Designing a minibinder against a Mor domain protein from Dysgonomonas

The target was a Mor transcription activator domain-containing protein from an unclassified Dysgonomonas. Its sequence, possibly a single domain of the protein, was: MKVFEALTFARPLVESILQAGANPKDVQYLEMYSEYLRLEGEGHKKVYIAAVLSDEYDITERTFYDIIKRLGRDLN

The site was mostly helical and ran from a hydrophobic patch, across a mixed middle region, to an acidic edge. All structures and binding effects described here were computed, and none was measured.

The starting binder had 82 residues: SIENLSEEEKEELVDYLEEIKDEAESKKTKRIESLIKRIEKLKEKGKDEERIKELEGKVERTEARKERTTELFENAIEFVQQ

Here is the predicted structure of the unmutated complex.
Amino acid sequence: MKVFEALTFARPLVESILQAGANPKDVQYLEMYSEYLRLEGEGHKKVYIAAVLSDEYDITERTFYDIIKRLGRDLN
Amino acid sequence: SIENLSEEEKEELVDYLEEIKDEAESKKTKRIESLIKRIEKLKEKGKDEERIKELEGKVERTEARKERTTELFENAIEFVQQ
Repeated sequence: MKVFEALTFARPLVESILQAGANPKDVQYLEMYSEYLRLEGEGHKKVYIAAVLSDEYDITERTFYDIIKRLGRDLN
Repeated sequence: SIENLSEEEKEELVDYLEEIKDEAESKKTKRIESLIKRIEKLKEKGKDEERIKELEGKVERTEARKERTTELFENAIEFVQQ
């Protein structure tokens, strides 16, 4: 199960926090992650995707990459 | 796992979830206010209708994201308290 999947619902969200498997502050970026996967699946370059989504969500591109990395990580 | 938490640990977890919920709400509220101020400045200048529409879209989407994020945290808090 990926971190973003765990954060989508109340029970797995709470359980992933207790196991230190997820950062609950990333819940606000779940939709950004879904859009990232869609744009990547459409063949857009990661540099373009990072520019568009960081602007939409008012974060830096560095923060965008950090969030995507955390949300895409496998839970142990 | 949650079943193993003491009442004190549950209270601490709820407090933590409340803090994060409030922080996310505040950040989105500030973003919305900033976007609205930018829209007002563009309208005052009488310029750039396409940019205004883009920013208004961001306001609407940010408002919707604020509501959904708040709901998820509220559901998580309710789950812990049961």

Binder helix 1 laid Y16 and I20 against target P24. On helix 2, L72, F73, A76, F79 and V80 covered nonpolar surface that included target L13, V14 and V27. Binder R31, K58, R61, R65 and R68 formed salt bridges with the target's E31, D55, E56 and D58. Each candidate was made from, and compared with, the best design so far, called the incumbent.

Candidate 1 combined R61->E and R65->F on binder helix 2 and ranked far worse. Both arginines had paired with target E56, and R65 had also rested against target Y57. No reliable complex was predicted, plausibly because two attractions were removed and a negative charge was placed beside an acid.

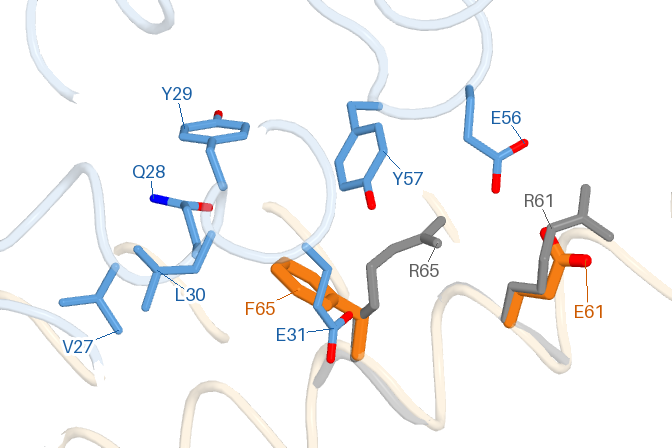
R61->E and R65->F are overlaid on the earlier pose near target E31, E56 and Y57, with old side chains gray, new ones orange and target residues blue. In every panel, a dashed line is a polar contact in that particular model; some don't hold up in repeat predictions, and the text doesn't count them.

Candidate 2, R68->K on helix 2, was predicted to be harmless. The arginine's salt bridge to target E31 disappeared, as the shorter lysine hardly reached it. Binder R65 took up that bridge and added a hydrogen bond to target Y57, which may have compensated. The starting design was kept.

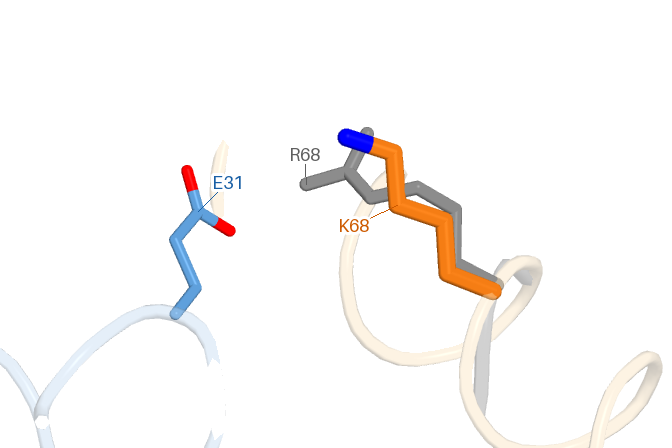
R68->K is shown beside target E31.

With E23->Y and K27->W on helix 1, candidate 3 was predicted to bind more weakly. A salt bridge to target K25 and a hydrogen bond to target Y29 gave way to aromatic packing, and both new residues hydrogen-bonded to target Q28. Despite other gains, binder Y16, I20 and K28 lost contacts, suggesting that the rings disturbed their neighbours' fit.

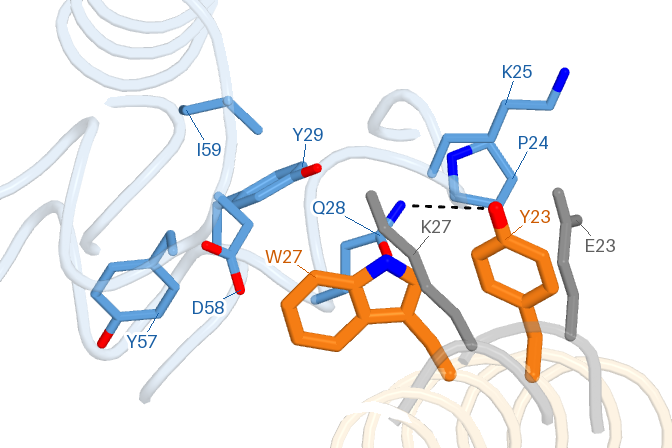
E23->Y and K27->W are shown with target K25, Q28 and Y29.

Candidate 4 carried E23->Q on helix 1 and K58->R on helix 2, and computed binding went down. The original residues had formed salt bridges with target K25 and D55, respectively. Glutamine gave up a charge whereas arginine kept one, but without a dependable pose neither mutation could be singled out.

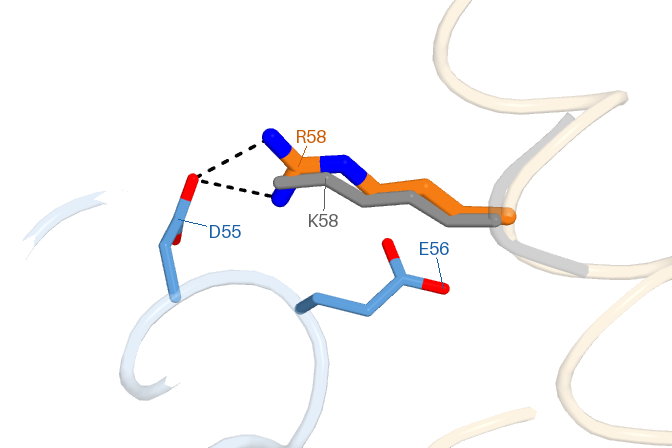
K58->R is shown near target D55 and E56.

The single mutation R68->D made candidate 5 rank far worse. An acid replaced the salt-bridge partner of target E31, and the binder could not be placed with confidence. Because lysine had lost the same bridge harmlessly, charge repulsion was a likelier cause than the missing bridge alone.

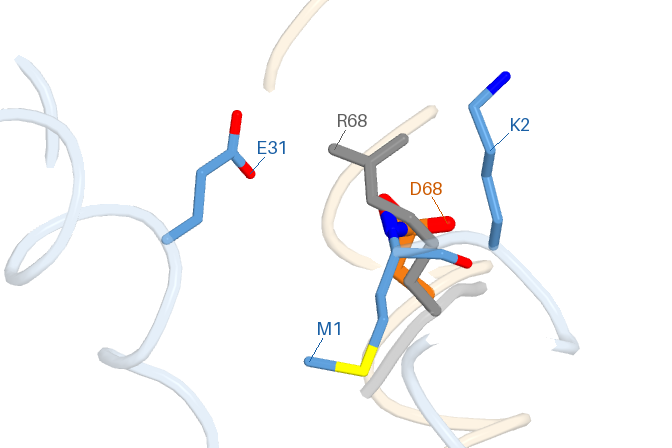
R68->D is shown with target M1, K2 and E31.

Candidate 6 paired K27->M with R68->N and ranked about level with the incumbent, which stayed. Methionine lost the hydrogen bond to target Y29 and only grazed target Q28. Asparagine replaced the salt bridge to target E31 with a hydrogen bond, suggesting that a neutral polar group could serve at binder position 68.

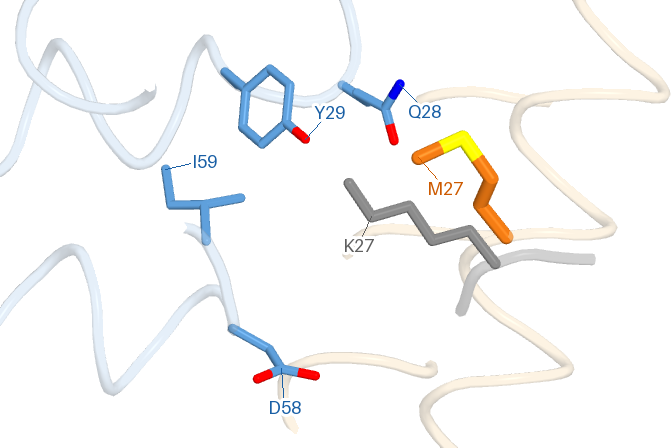
K27->M is shown with target Q28, Y29 and D58.

Candidate 7 introduced A76->E on helix 2 and was predicted to bind more tightly. Alanine had simply touched target A10 and L13. Glutamate lay against target L13 and V14 and hydrogen-bonded to their backbone. These residues begin a helix, where exposed amide groups can welcome a carboxylate, which probably explains why a charge suited this hydrophobic patch.

Nearby, binder I2 gained contacts with target V14, E15 and L18, while binder L5 left target L18 and binder E3 and E23 lost their salt bridges. This candidate became the incumbent.

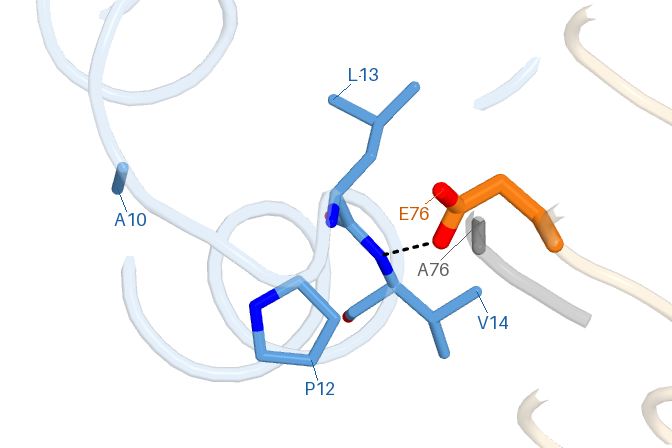
A76->E is shown with target A10, P12, L13 and V14.

Computed binding fell in candidate 8, which combined R31->Q on helix 1 with L72->F on helix 2. Glutamine still touched target D58 but lost the salt bridge, and the backbone hydrogen bond moved from target D55 to E56. Phenylalanine met target L13 and V27, as leucine had. Either the lost charge or the added bulk could have been responsible.

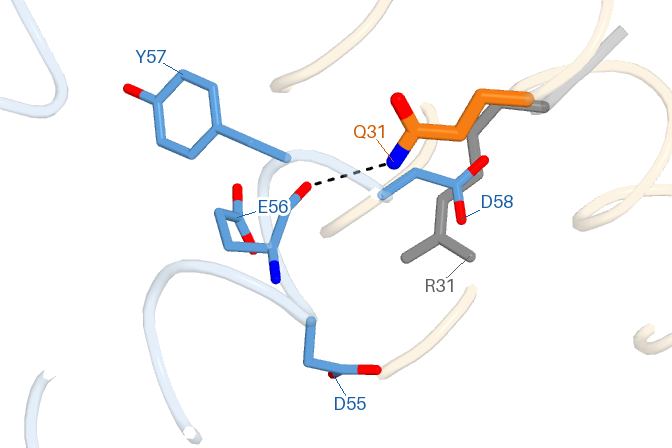
R31->Q is shown with target D55, E56, Y57 and D58.

In candidate 9, I2->V and R31->H left computed binding about unchanged, and neither was kept. In the binder's N-terminal loop, valine preserved the contact with target V14 and the backbone hydrogen bond to target E15. Histidine leaned on target D58 without a salt bridge, so that bridge appeared dispensable here.

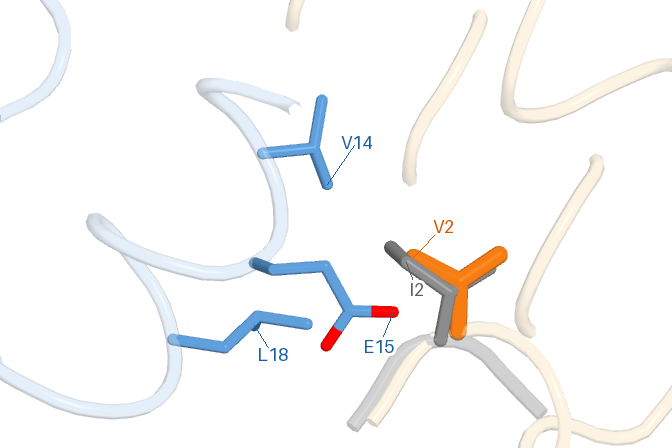
I2->V is shown with target V14, E15 and L18.

Candidate 10, with S1->L and E76->D, ranked far worse. The terminal serine had only brushed target E15 and L18, whereas the glutamate had held the backbone of target L13 and V14. No trustworthy pose emerged. Aspartate, one methylene shorter, may have failed to reach that backbone, although the leucine could also have contributed.

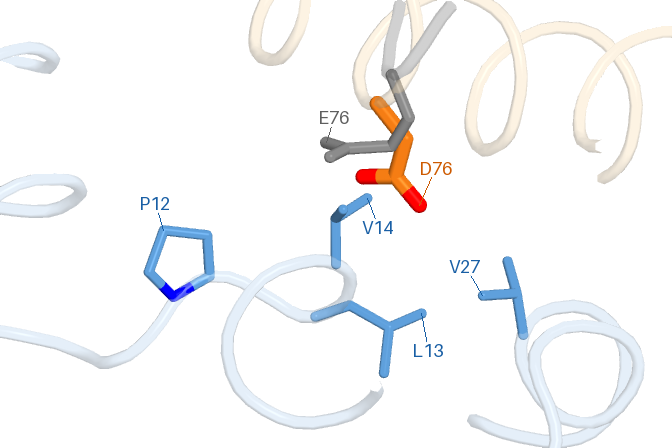
E76->D is shown with target P12, L13 and V14.

Together, R68->K and E76->R were predicted to be very harmful in candidate 11. The replaced residues had bonded to target E31 and the target L13 and V14 backbone, and the new complex was uncertain. Since R68->K had been tolerated earlier, suspicion fell on arginine at position 76, whose side chain cannot accept hydrogen bonds from backbone amides.

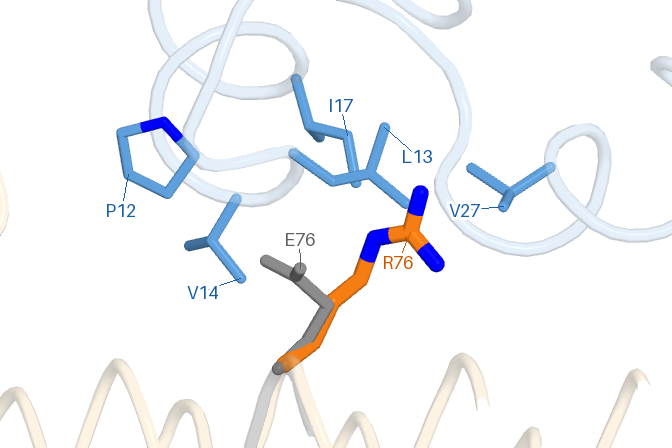
E76->R is overlaid on the earlier pose near target P12, L13 and V14.

Candidate 12 combined R68->N with the reversion E76->A and ranked worse. Asparagine made no lasting contact in place of the bridge to target E31. Alanine still touched target L13 but lost the backbone hydrogen bonds, consistent with the value of glutamate seen in candidate 7.

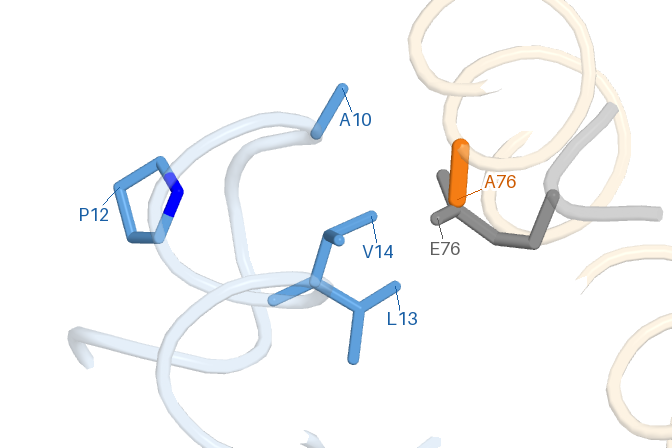
E76->A is shown with target A10, L13 and V14.

Candidate 13, carrying I2->R and E76->D, was predicted to bind much more weakly. Isoleucine had covered target V14 and L18, an unpromising surface for a charge, and the acid facing the target backbone was again shortened. No pose was reliable, but a second large loss with aspartate strengthened the inference that length mattered.

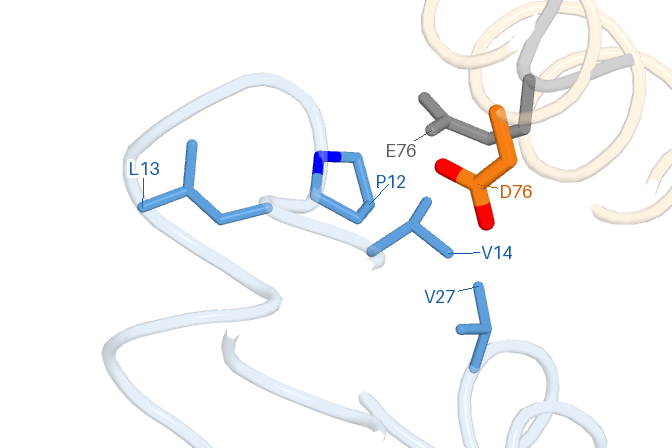
E76->D is shown near target L13, V14 and V27.

With A24->N on helix 1 and R65->S on helix 2, computed binding dropped sharply in candidate 14. Alanine had scarcely met target Q28, while arginine had lain along target E56 and Y57, bonding to both the side chain and backbone of E56. Serine was probably too short to substitute, but the new contacts were unresolved and the asparagine was not tested alone.

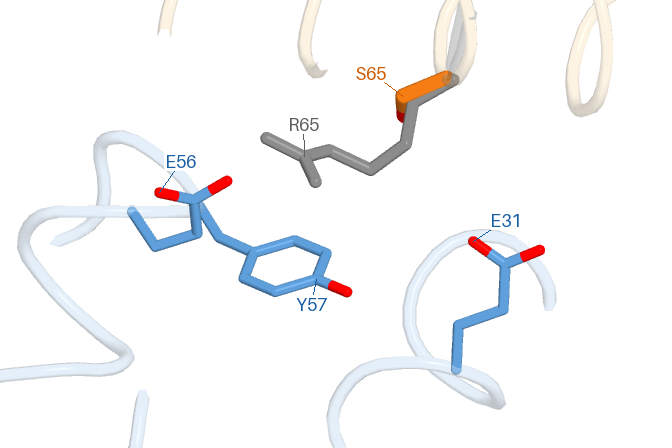
R65->S is overlaid on the earlier pose near target E31, E56 and Y57.

Candidate 15 joined I20->F to R61->E and ranked far worse. Isoleucine had fitted against target P24 and K25, and arginine had paired with target E56. As in candidate 1, a design with an acid at position 61 had no credible pose. Repulsion was a reasonable explanation, possibly compounded by crowding from the phenyl ring.

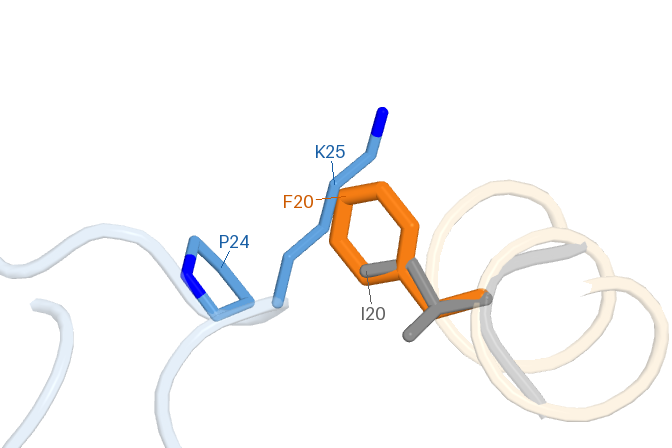
I20->F is overlaid on the earlier pose beside target P24 and K25.

Candidate 16 carried K27->H and L72->I, and computed binding went up. In the incumbent, the lysine no longer had a stable partner. Histidine settled against target D58 and hydrogen-bonded to its side chain and backbone. Isoleucine kept leucine's contact with target V27 but not with L13. The new bonds offered the more obvious explanation, although neither mutation was isolated. Both were carried forward.

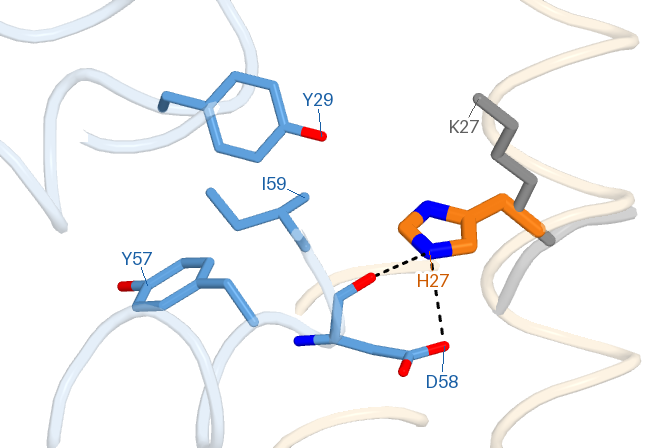
K27->H is shown with target Y29, Y57, D58 and I59.

In candidate 17, the binder mutations S1->A and L13->A were predicted to be strongly harmful. Position 1 skimmed target E15 before and after, but trimming the helix 1 leucine removed its contact with target V14. Binder F79 also lost hold of V14, and binder I2 lost its hydrogen bond to target E15. The leucine may therefore have supported this whole end of the interface.

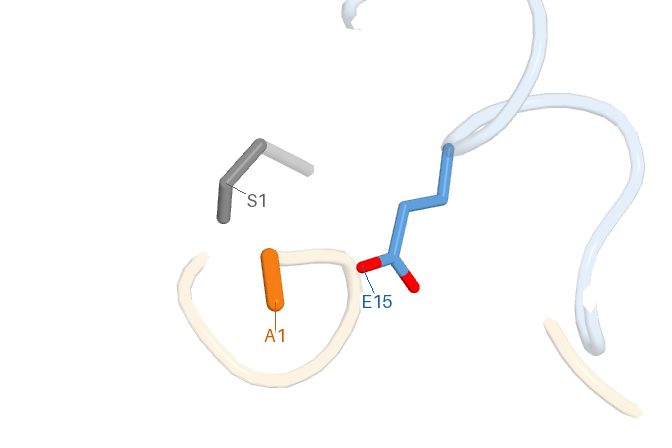
S1->A is shown beside target E15.

Candidate 18, with I2->L and R68->A, was predicted to bind far more weakly. Isoleucine had contacted target V14, E15 and L18, and arginine had bridged to target E31. No dependable complex was obtained. Both positions had tolerated some other substitutions, so the old contacts did not explain the size of the loss.

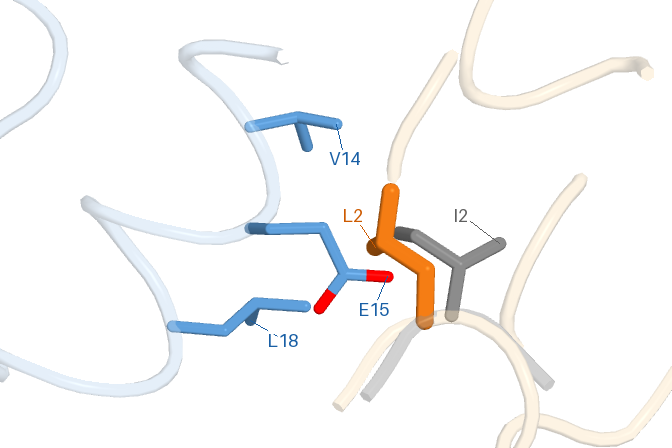
I2->L is overlaid on the earlier pose near target V14, E15 and L18.

Candidate 19 combined F73->L and F79->Y on helix 2 and ranked better. Binder F73 had made only glancing contact with target P24 and V27, and leucine made none consistently. At position 79, the ring stayed on target P12 and exchanged target V14 for E15, gaining a hydrogen bond there. Binder T69 and E76 gained packing, while binder I2 left target V14. The tyrosine hydroxyl plausibly helped, but the mutations were tested, and kept, together.

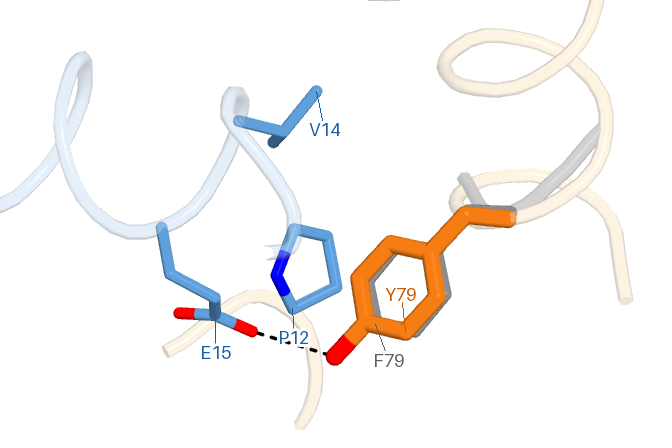
F79->Y is shown with target P12, V14 and E15.

Candidate 19 was the best design overall. Carrying K27->H, L72->I, F73->L, A76->E and F79->Y, it ranked far better than the start and had a confidently predicted interface.

Its sequence was: SIENLSEEEKEELVDYLEEIKDEAESHKTKRIESLIKRIEKLKEKGKDEERIKELEGKVERTEARKERTTEILENEIEYVQQ

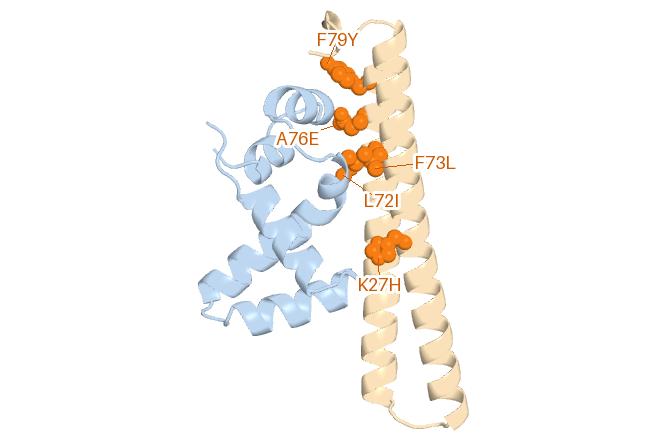
The final complex is shown with the target pale blue, the binder pale orange and side chains that differ from the start as orange spheres.

At the hydrophobic patch, the predictions favored polar groups supported by nonpolar packing. The clearest preference was glutamate at binder position 76, reaching the backbone of target L13 and V14; candidates that replaced it with alanine, aspartate or arginine all ranked lower. Around it, the favored binder kept leucine at 13, a branched residue at 2, tyrosine at 79 facing target E15, and valine at 80 on target V14. In the middle, binder Y16, I20 and I72 covered target P24, K25 and V27.

At the acidic edge, the predictions favored arginines at binder positions 61 and 65 for target E56, lysine at 58 for target D55, and histidine at 27 for target D58. Binder positions 31 and 68 accepted some polar alternatives. The predictions argued against an acid at 68 and, less certainly because the mutations came in pairs, against an acid at 61, small residues at 13 or 65, and bulky aromatics at 20, 23, 27 or 72.